# Mutating a nanobody against a bAvd-like protein

The target is a bAvd-like domain-containing protein from Desulfobacterales.

Target sequence: MAKYEHLPIYKKAFELNVYFETIVRGFSRYHKYSLGTELRTSARDAVQLIIRANNTRDKNPILLELREHLEKIKLTIRLCKEVKAFNNFNSFQVAFNLVSDISRQNEGWLKSLRLKKQ

Starting nanobody, numbered sequentially along the chain: QVQLQESGGGLVQAGGSLRLSCAASGTSFSIYVAGWYRQAPGKEREFVATILLSGVTFYADSVKGRFTISRDNAKNTVYLQMNSLKPEDTAVYYCAVQLLGIPSLEYWGQGTQVTVSS

The predicted pose of the binder on its target:
């Protein structure tokens, strides 16, 4: 088992990937290959950034990149709601809660790095 | 035909407790994701709690520490334990589920009234 698989932020980002793969199967054809692809790809990129941060000594630049990336994912989720790519209210709420939790954990990780340098 | 049966609502004094149940029947598919939502008269429906098949949970800030969502997969049932109830919690409570085999579809219960008197 790889070291990063124990990280709470990794577990949550993996759950986000599973959720997006699952719900995008039900998107209309128009949205599946546009916003749906964006959701799935961006969720994978978030996991890769977490893995890279775990494997890199200077983590701060990577976690700042992840912060910006997570804000983009939140925007895409809101867009999916507005254009009704999400067919139901629960899917938006679950998606947003997952990304928000990952964001909170990323901020905690950034804070811990700052405190260790003191 | 997929049916959600909600139960456990009622009248309770402030500080009291209630346990809501939502059972899925008429399907061989397990609950994938479930949520509780509530709506007071003249207000918009608001998010209360979510539980994923993995066991991950989320709560609205207004209920954190007082409400606990749980699931019994053998019974295909989701629960909301509501403690330290306040008059502000008075609403019709709805469960919403996504089933494992058809996660893009969302099923709603008919709602159960919770009334908290001061």
């Amino acid at each position: 088992m790889a070291k990063y698989e124990h990280l709470p932020i990794y577990k949550k980002a993996f759950e986000l990937n599973v959720y997006f793969e699952t719900i995008v199967r039900g998107f209309s054809r128009y949205h599946k290959y546009s916003l749906g692809t964006e959701l799935r790809t961006s969720a994978r990129d978030a996991v890769q950034l977490i893995i890279r941060a775990n494997n890199t000594r200077d983590k701060n630049p990577i976690l700042l990149e992840l912060r910006e990336h997570l804000e983009k994912i939140k925007l895409t989720i809101r867009l999916c709601k507005e254009v009704k790519a999400f067919n139901n209210f629960n899917s938006f709420q679950v998606a947003f809660n997952l990304v928000s939790d990952i964001s909170r954990q990323n901020e905690g990780w950034l804070k811990s790095l700052r405190l260790k340098k003191q | 035909q997929v049916q959600l049966q909600e139960s456990g609502g009622g009248l309770v004094q402030a500080g009291g407790s209630l346990r809501l149940s939502c059972a899925a029947s008429g399907t061989s598919f397990s609950i994938y994701v479930a949520g509780w939502y509530r709506q007071a008269p003249g207000k918009e429906r608001e998010f209360v709690a979510t539980i994923l098949l993995s066991g991950v949970t989320f709560y609205a800030d207004s209920v954190k520490g007082r409400f606990t969502i749980s699931r019994d997969n053998a019974k295909n049932t989701v629960y909301l334990q509501m403690n330290s109830l306040k008059p502000e919690d008075t609403a019709v409570y709805y469960c919403a589920v996504q089933l494992l085999g058809i996660p893009s579809l969302e099923y709603w219960g008919q709602g159960t009234q919770v009334t908290v008197s001061s």

All structures and outcomes here are computed predictions, and no binding was measured.

Step 1. F58->I, in the binder's CDR2, ranked far worse than the starting design. F58 had lain against target N97, L98 and D101, whereas the mutant had no reliable pose. The smaller, branched side chain may have covered that patch too poorly for this starting interface.

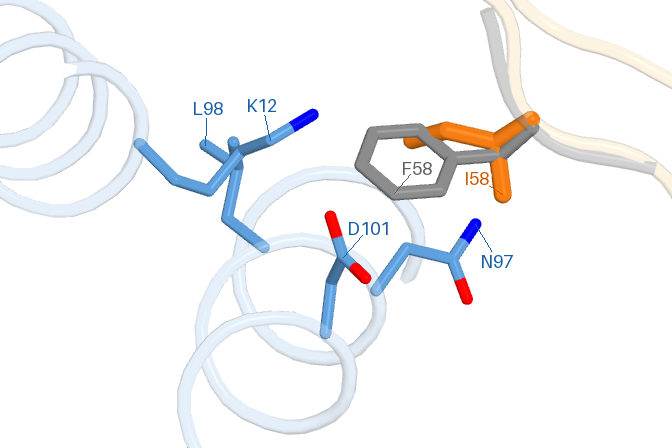
F58->I laid onto the earlier pose near target N97, L98 and D101, with the old side chain gray, the new one orange and the target's residues blue. Only one of the repeated predictions is pictured each time, with dashes for its possible hydrogen bonds; the text follows the consensus of the predictions, so the two can differ.

Step 2. Y32->F in CDR1 was predicted to diminish binding. The tyrosine had rested on target Y19 and T22, and the phenylalanine variant could not be placed with confidence. The deleted hydroxyl had made no steady hydrogen bond, so the contacts leave the loss unexplained.

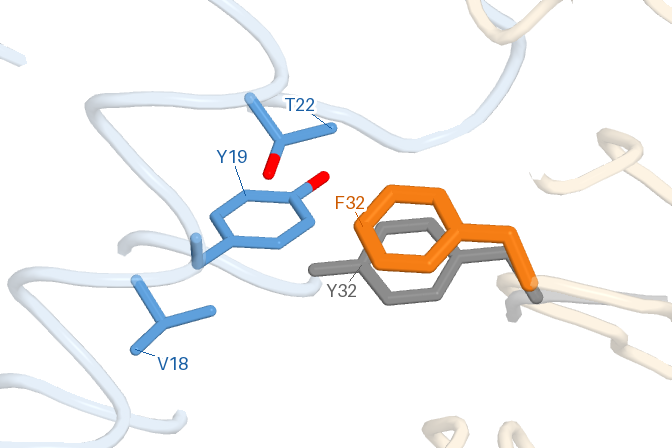
Y32->F beside target V18, Y19 and T22.

Step 3. With S104->D in CDR3, computed binding went down sharply. The serine had sat against target G26 while its backbone hydrogen-bonded to target N88. No dependable pose remained, perhaps because a larger, charged group fitted badly so close to the target's backbone.

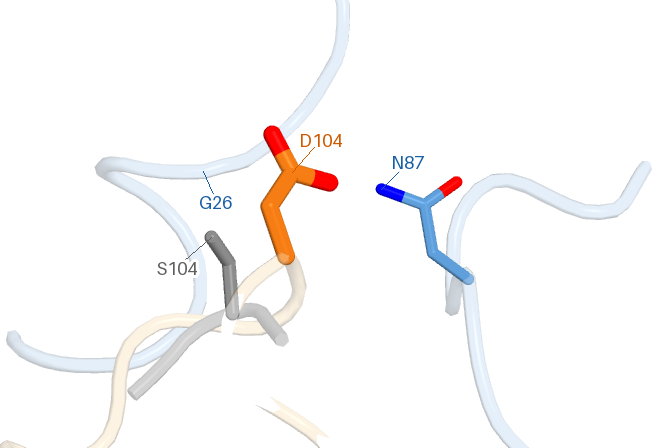
S104->D laid onto the earlier pose near target G26 and N87.

Step 4. G35->T, at the end of CDR1, ranked much worse. The glycine had only grazed target N90, and the mutant's placement was uncertain. Glycine has no side chain, so a branched threonine may have filled space that the interface needed.

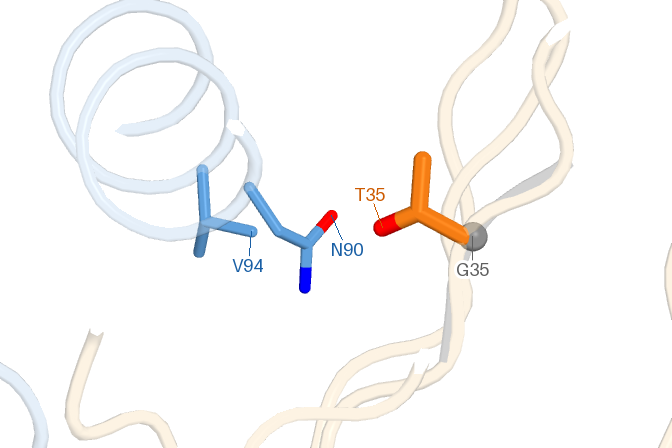
G35->T laid onto the earlier pose near target N90 and V94.

Step 5. T50->S in CDR2 was predicted to diminish binding greatly. T50 had merely brushed target N90, V94 and N97, yet removing its methyl group left no convincing pose. Such light contacts do not account for so large a drop.

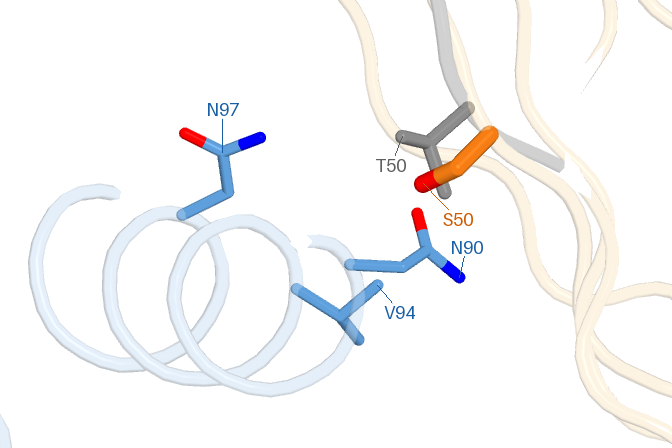
T50->S beside target N90, V94 and N97.

Step 6. V56->P, also in CDR2, ranked far below the incumbent, still the starting design. The valine had made only glancing contact with target K12. Proline restricts the backbone and lacks an amide hydrogen, so a distorted loop could explain why no trustworthy pose emerged.

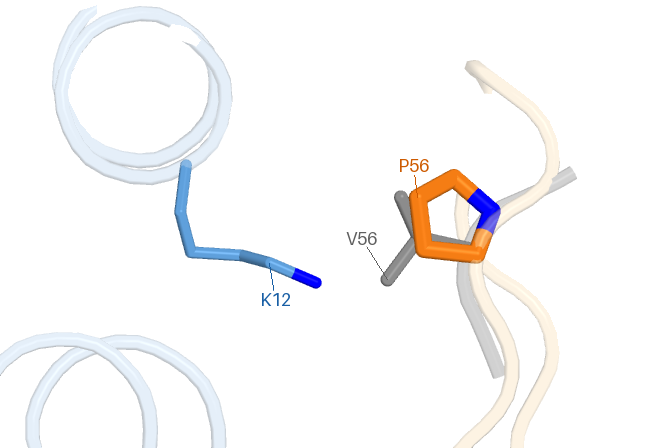
V56->P laid onto the earlier pose near target K12.

Step 7. L52->F in CDR2 and E106->N in CDR3 together ranked better, and the pair became the incumbent. L52 had packed only on target E15, while F52 also reached Y19, V94 and L98, a largely hydrophobic patch suited to an aromatic ring. N106 hydrogen-bonded to target N88 and N90 but gave up the glutamate's bonds to the backbone of F89 and N90. Binder Y32 also gained a hydrogen bond to target E15. The ring's wider coverage is a plausible cause, though neither mutation was tested alone.

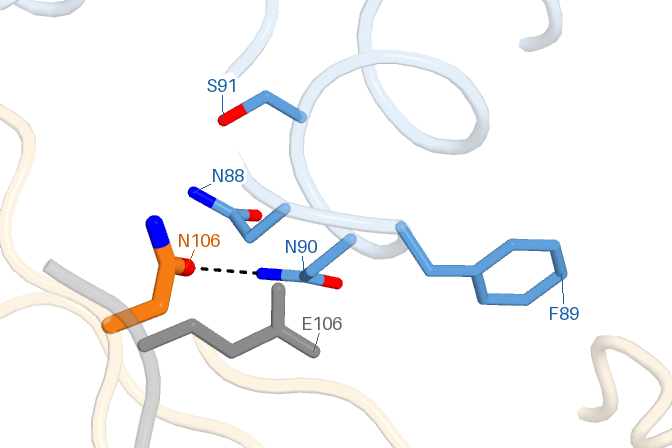
E106->N beside target N88, F89, N90 and S91.

Step 8. Y32->L with V56->I left computed binding about level, and the incumbent stayed. L32 lost the hydrogen bond to target E15 but added Y19 to its packing on V18 and T22. I56 settled against target K12, which the valine had only skimmed. Added packing may have offset the lost bond.

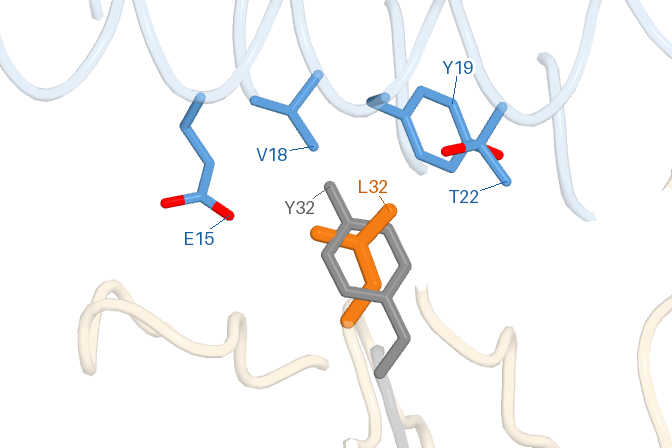
Y32->L beside target E15, V18, Y19 and T22.

Step 9. S54->N and F58->Y, both in CDR2, sent computed binding steeply down. S54 had hydrogen-bonded to target E15, and F58 had packed on target L98 and D101. The double mutant found no reliable pose, and this step alone could not assign the blame.

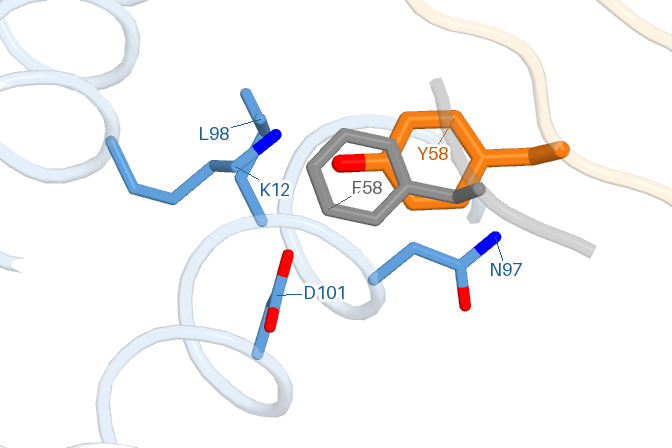
F58->Y beside target K12, N97, L98 and D101.

Step 10. F58->Y alone ranked about the same as the incumbent and was not kept. The tyrosine held on to target L98 and D101, added N97 and hydrogen-bonded to D101, with no net benefit. That points to S54->N, alone or in combination, as the trouble in step 9. Asparagine may be too long to reproduce the serine's bond to target E15.

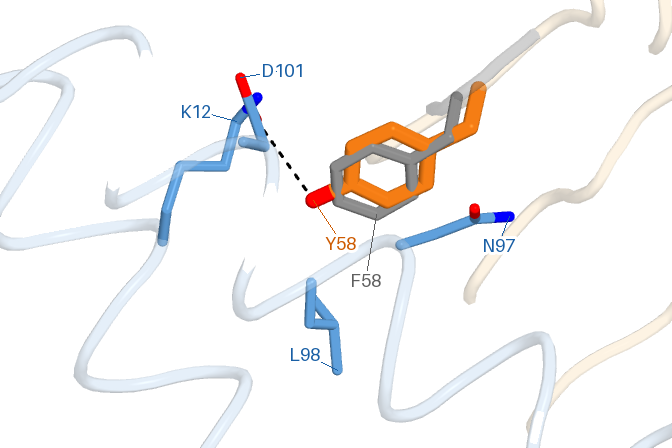
F58->Y beside target K12, N97, L98 and D101.

Step 11. L100->R in CDR3 was predicted to boost binding and was carried forward. Neither side chain touched the target consistently, although binder W108 gained a hydrogen bond to target N88. The benefit was presumably indirect, perhaps through the loop's shape or a friendlier surface for water.

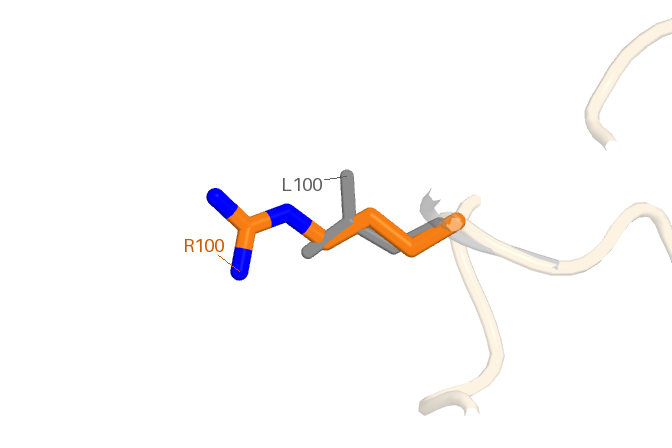
L100->R, with no target residue close enough to be drawn.

Step 12. F52->H ranked far worse. The phenylalanine had spanned target E15, Y19, V94 and L98, and with histidine the pose became uncertain. A smaller, polar ring is probably a poor partner for the greasy part of that patch.

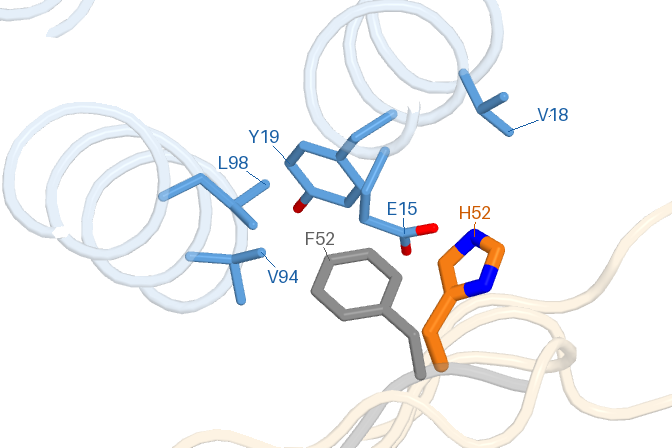
F52->H beside target E15, V18, Y19, V94 and L98.

Step 13. F29->S in CDR1 made no real difference to predicted binding, so F29 stayed. Neither residue had lasting contact with the target, which fits the tolerance for so big a change in size and polarity.

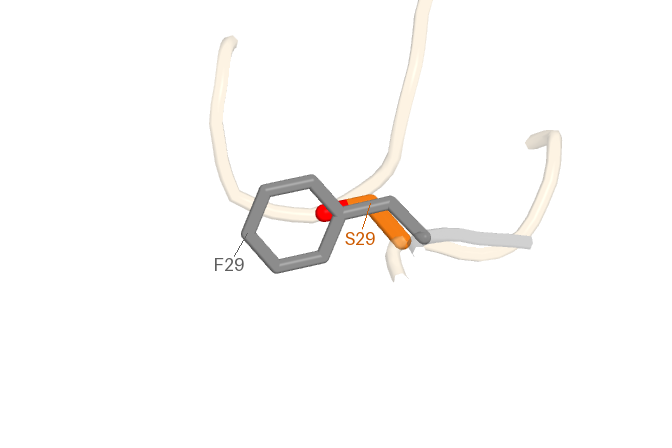
F29->S, with no target residue close enough to be drawn.

Step 14. With N106->D, computed binding went up strongly, giving a new incumbent. The asparagine had hydrogen-bonded to target N90 and S91. The aspartate bonded to N88 and N90 and recovered the original glutamate's bonds to the backbone of F89 and N90. Those residues begin a helix, where free amide groups welcome a negative charge, so D106 probably acted as a cap. Elsewhere, binder D61 formed a salt bridge with target R104, and binder Y32 moved its hydrogen bond from target E15 to T22.

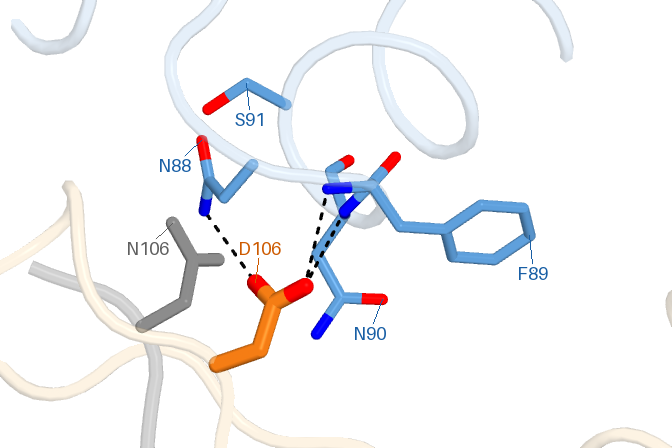
N106->D beside target N88, F89, N90 and S91.

Step 15. L105->P in CDR3 ranked worse. Both residues were only in faint contact with target N88, but nearby binder P103 lost its packing on target T22 and its backbone bond to N88, touching R25 instead. The added proline seems to have pulled the loop out of position.

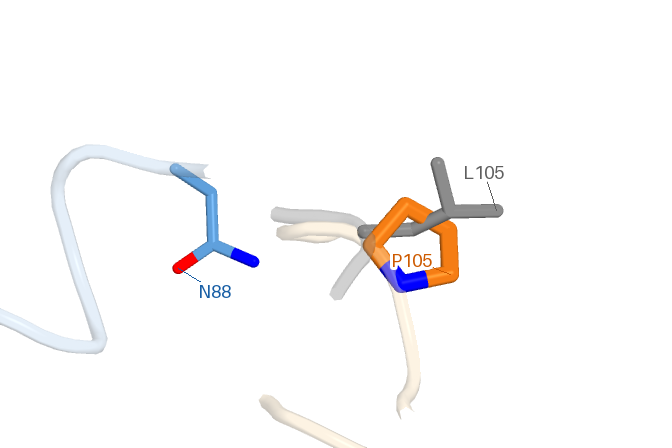
L105->P beside target N88.

Step 16. F58->E with Y107->T in CDR3 was predicted to diminish binding severely, and no credible pose remained. F58 had covered target N97, L98 and D101, while Y107 had hardly reached target N90. A glutamate beside D101 could be repelled, but the two mutations' effects cannot be separated.

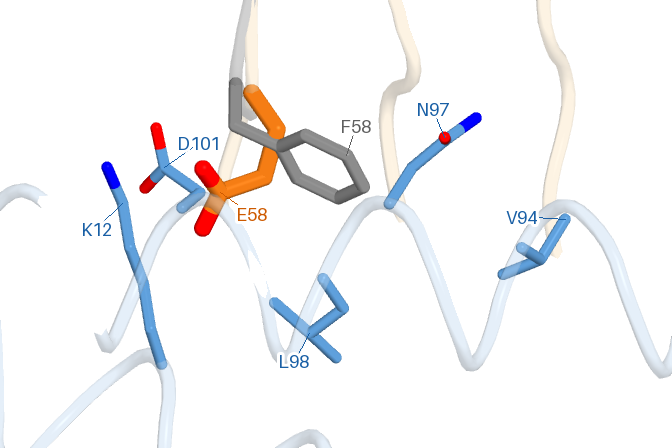
F58->E laid onto the earlier pose near target N97, L98 and D101.

Step 17. F58->Y with L105->F ranked much worse. Y58 kept the packing on target N97, L98 and D101, and F105, like the leucine, only grazed target N88. Binder D61 lost its salt bridge to target R104, and binder Q98 its packing on target N90. Since Y58 was neutral in step 10, the bulkier F105 is the likelier cause, although the background had changed.

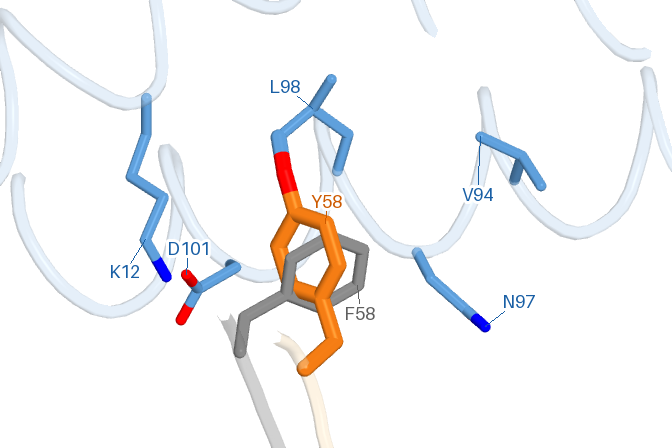
F58->Y beside target N97, L98 and D101.

Step 18. F58->I, now on the incumbent from step 14, left predicted binding essentially unchanged and was not adopted. Isoleucine packed on target N97, L98 and D101, just as phenylalanine had. The same mutation had been very costly in step 1, so the improved interface may have depended less on this ring.

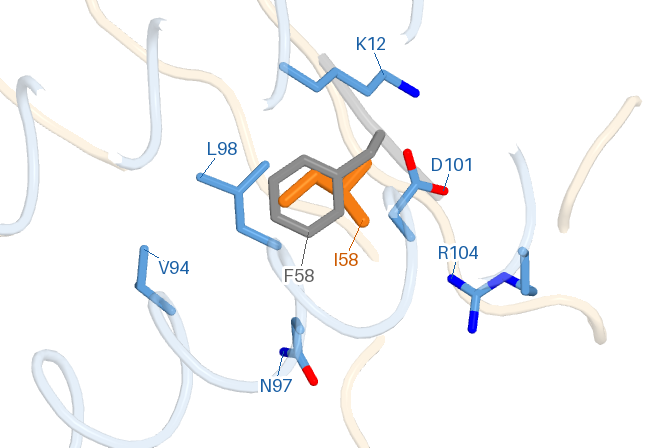
F58->I beside target N97, L98, D101 and R104.

Step 19. F52->Y with P103->H in CDR3 brought computed binding far down. F52 had packed on target E15, Y19, V94 and L98, while P103 had rested on target T22 and bonded to N88 through its backbone. The variant had no dependable pose. Either a buried hydroxyl or a loosened loop could have been responsible.

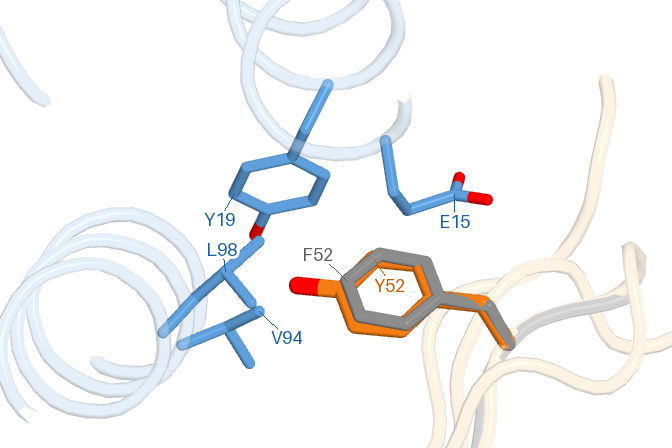
F52->Y laid onto the earlier pose near target E15, Y19, V94 and L98.

The best design was the incumbent from step 14, carrying L52->F, L100->R and E106->D (by way of asparagine). It ranked far better than the start, with a confidently predicted interface.

Final sequence: QVQLQESGGGLVQAGGSLRLSCAASGTSFSIYVAGWYRQAPGKEREFVATIFLSGVTFYADSVKGRFTISRDNAKNTVYLQMNSLKPEDTAVYYCAVQLRGIPSLDYWGQGTQVTVSS

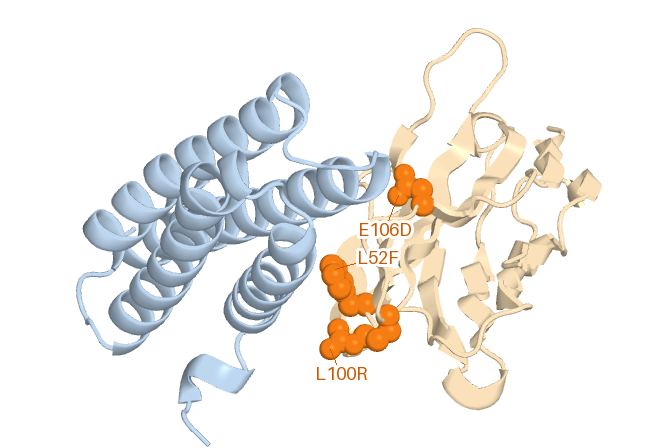
The final complex, with the target pale blue, the binder pale orange and the side chains that differ from the start as orange spheres.

For this target, the predictions favor a short acidic side chain at binder position 106, facing the helix start at target N88 to N90, and a nonpolar ring at 52, covering target Y19, V94 and L98. Binder 58 suits a hydrophobic or aromatic side chain against target N97, L98 and D101, with phenylalanine the safest across backgrounds. Around these, binder S54 bonds to target E15, Y32 and P103 rest on target T22, Q98 bonds to target Y19 and S91, and D61 pairs with target R104. Arginine is favored over leucine at binder 100, despite making no steady contact.

The predictions argue against histidine at binder 52, phenylalanine at 32, aspartate at 104, proline at 56 or 105, and probably asparagine at 54 or phenylalanine at 105. They also favor leaving binder G35 and T50 alone, since both scarcely touched the target yet proved costly to change.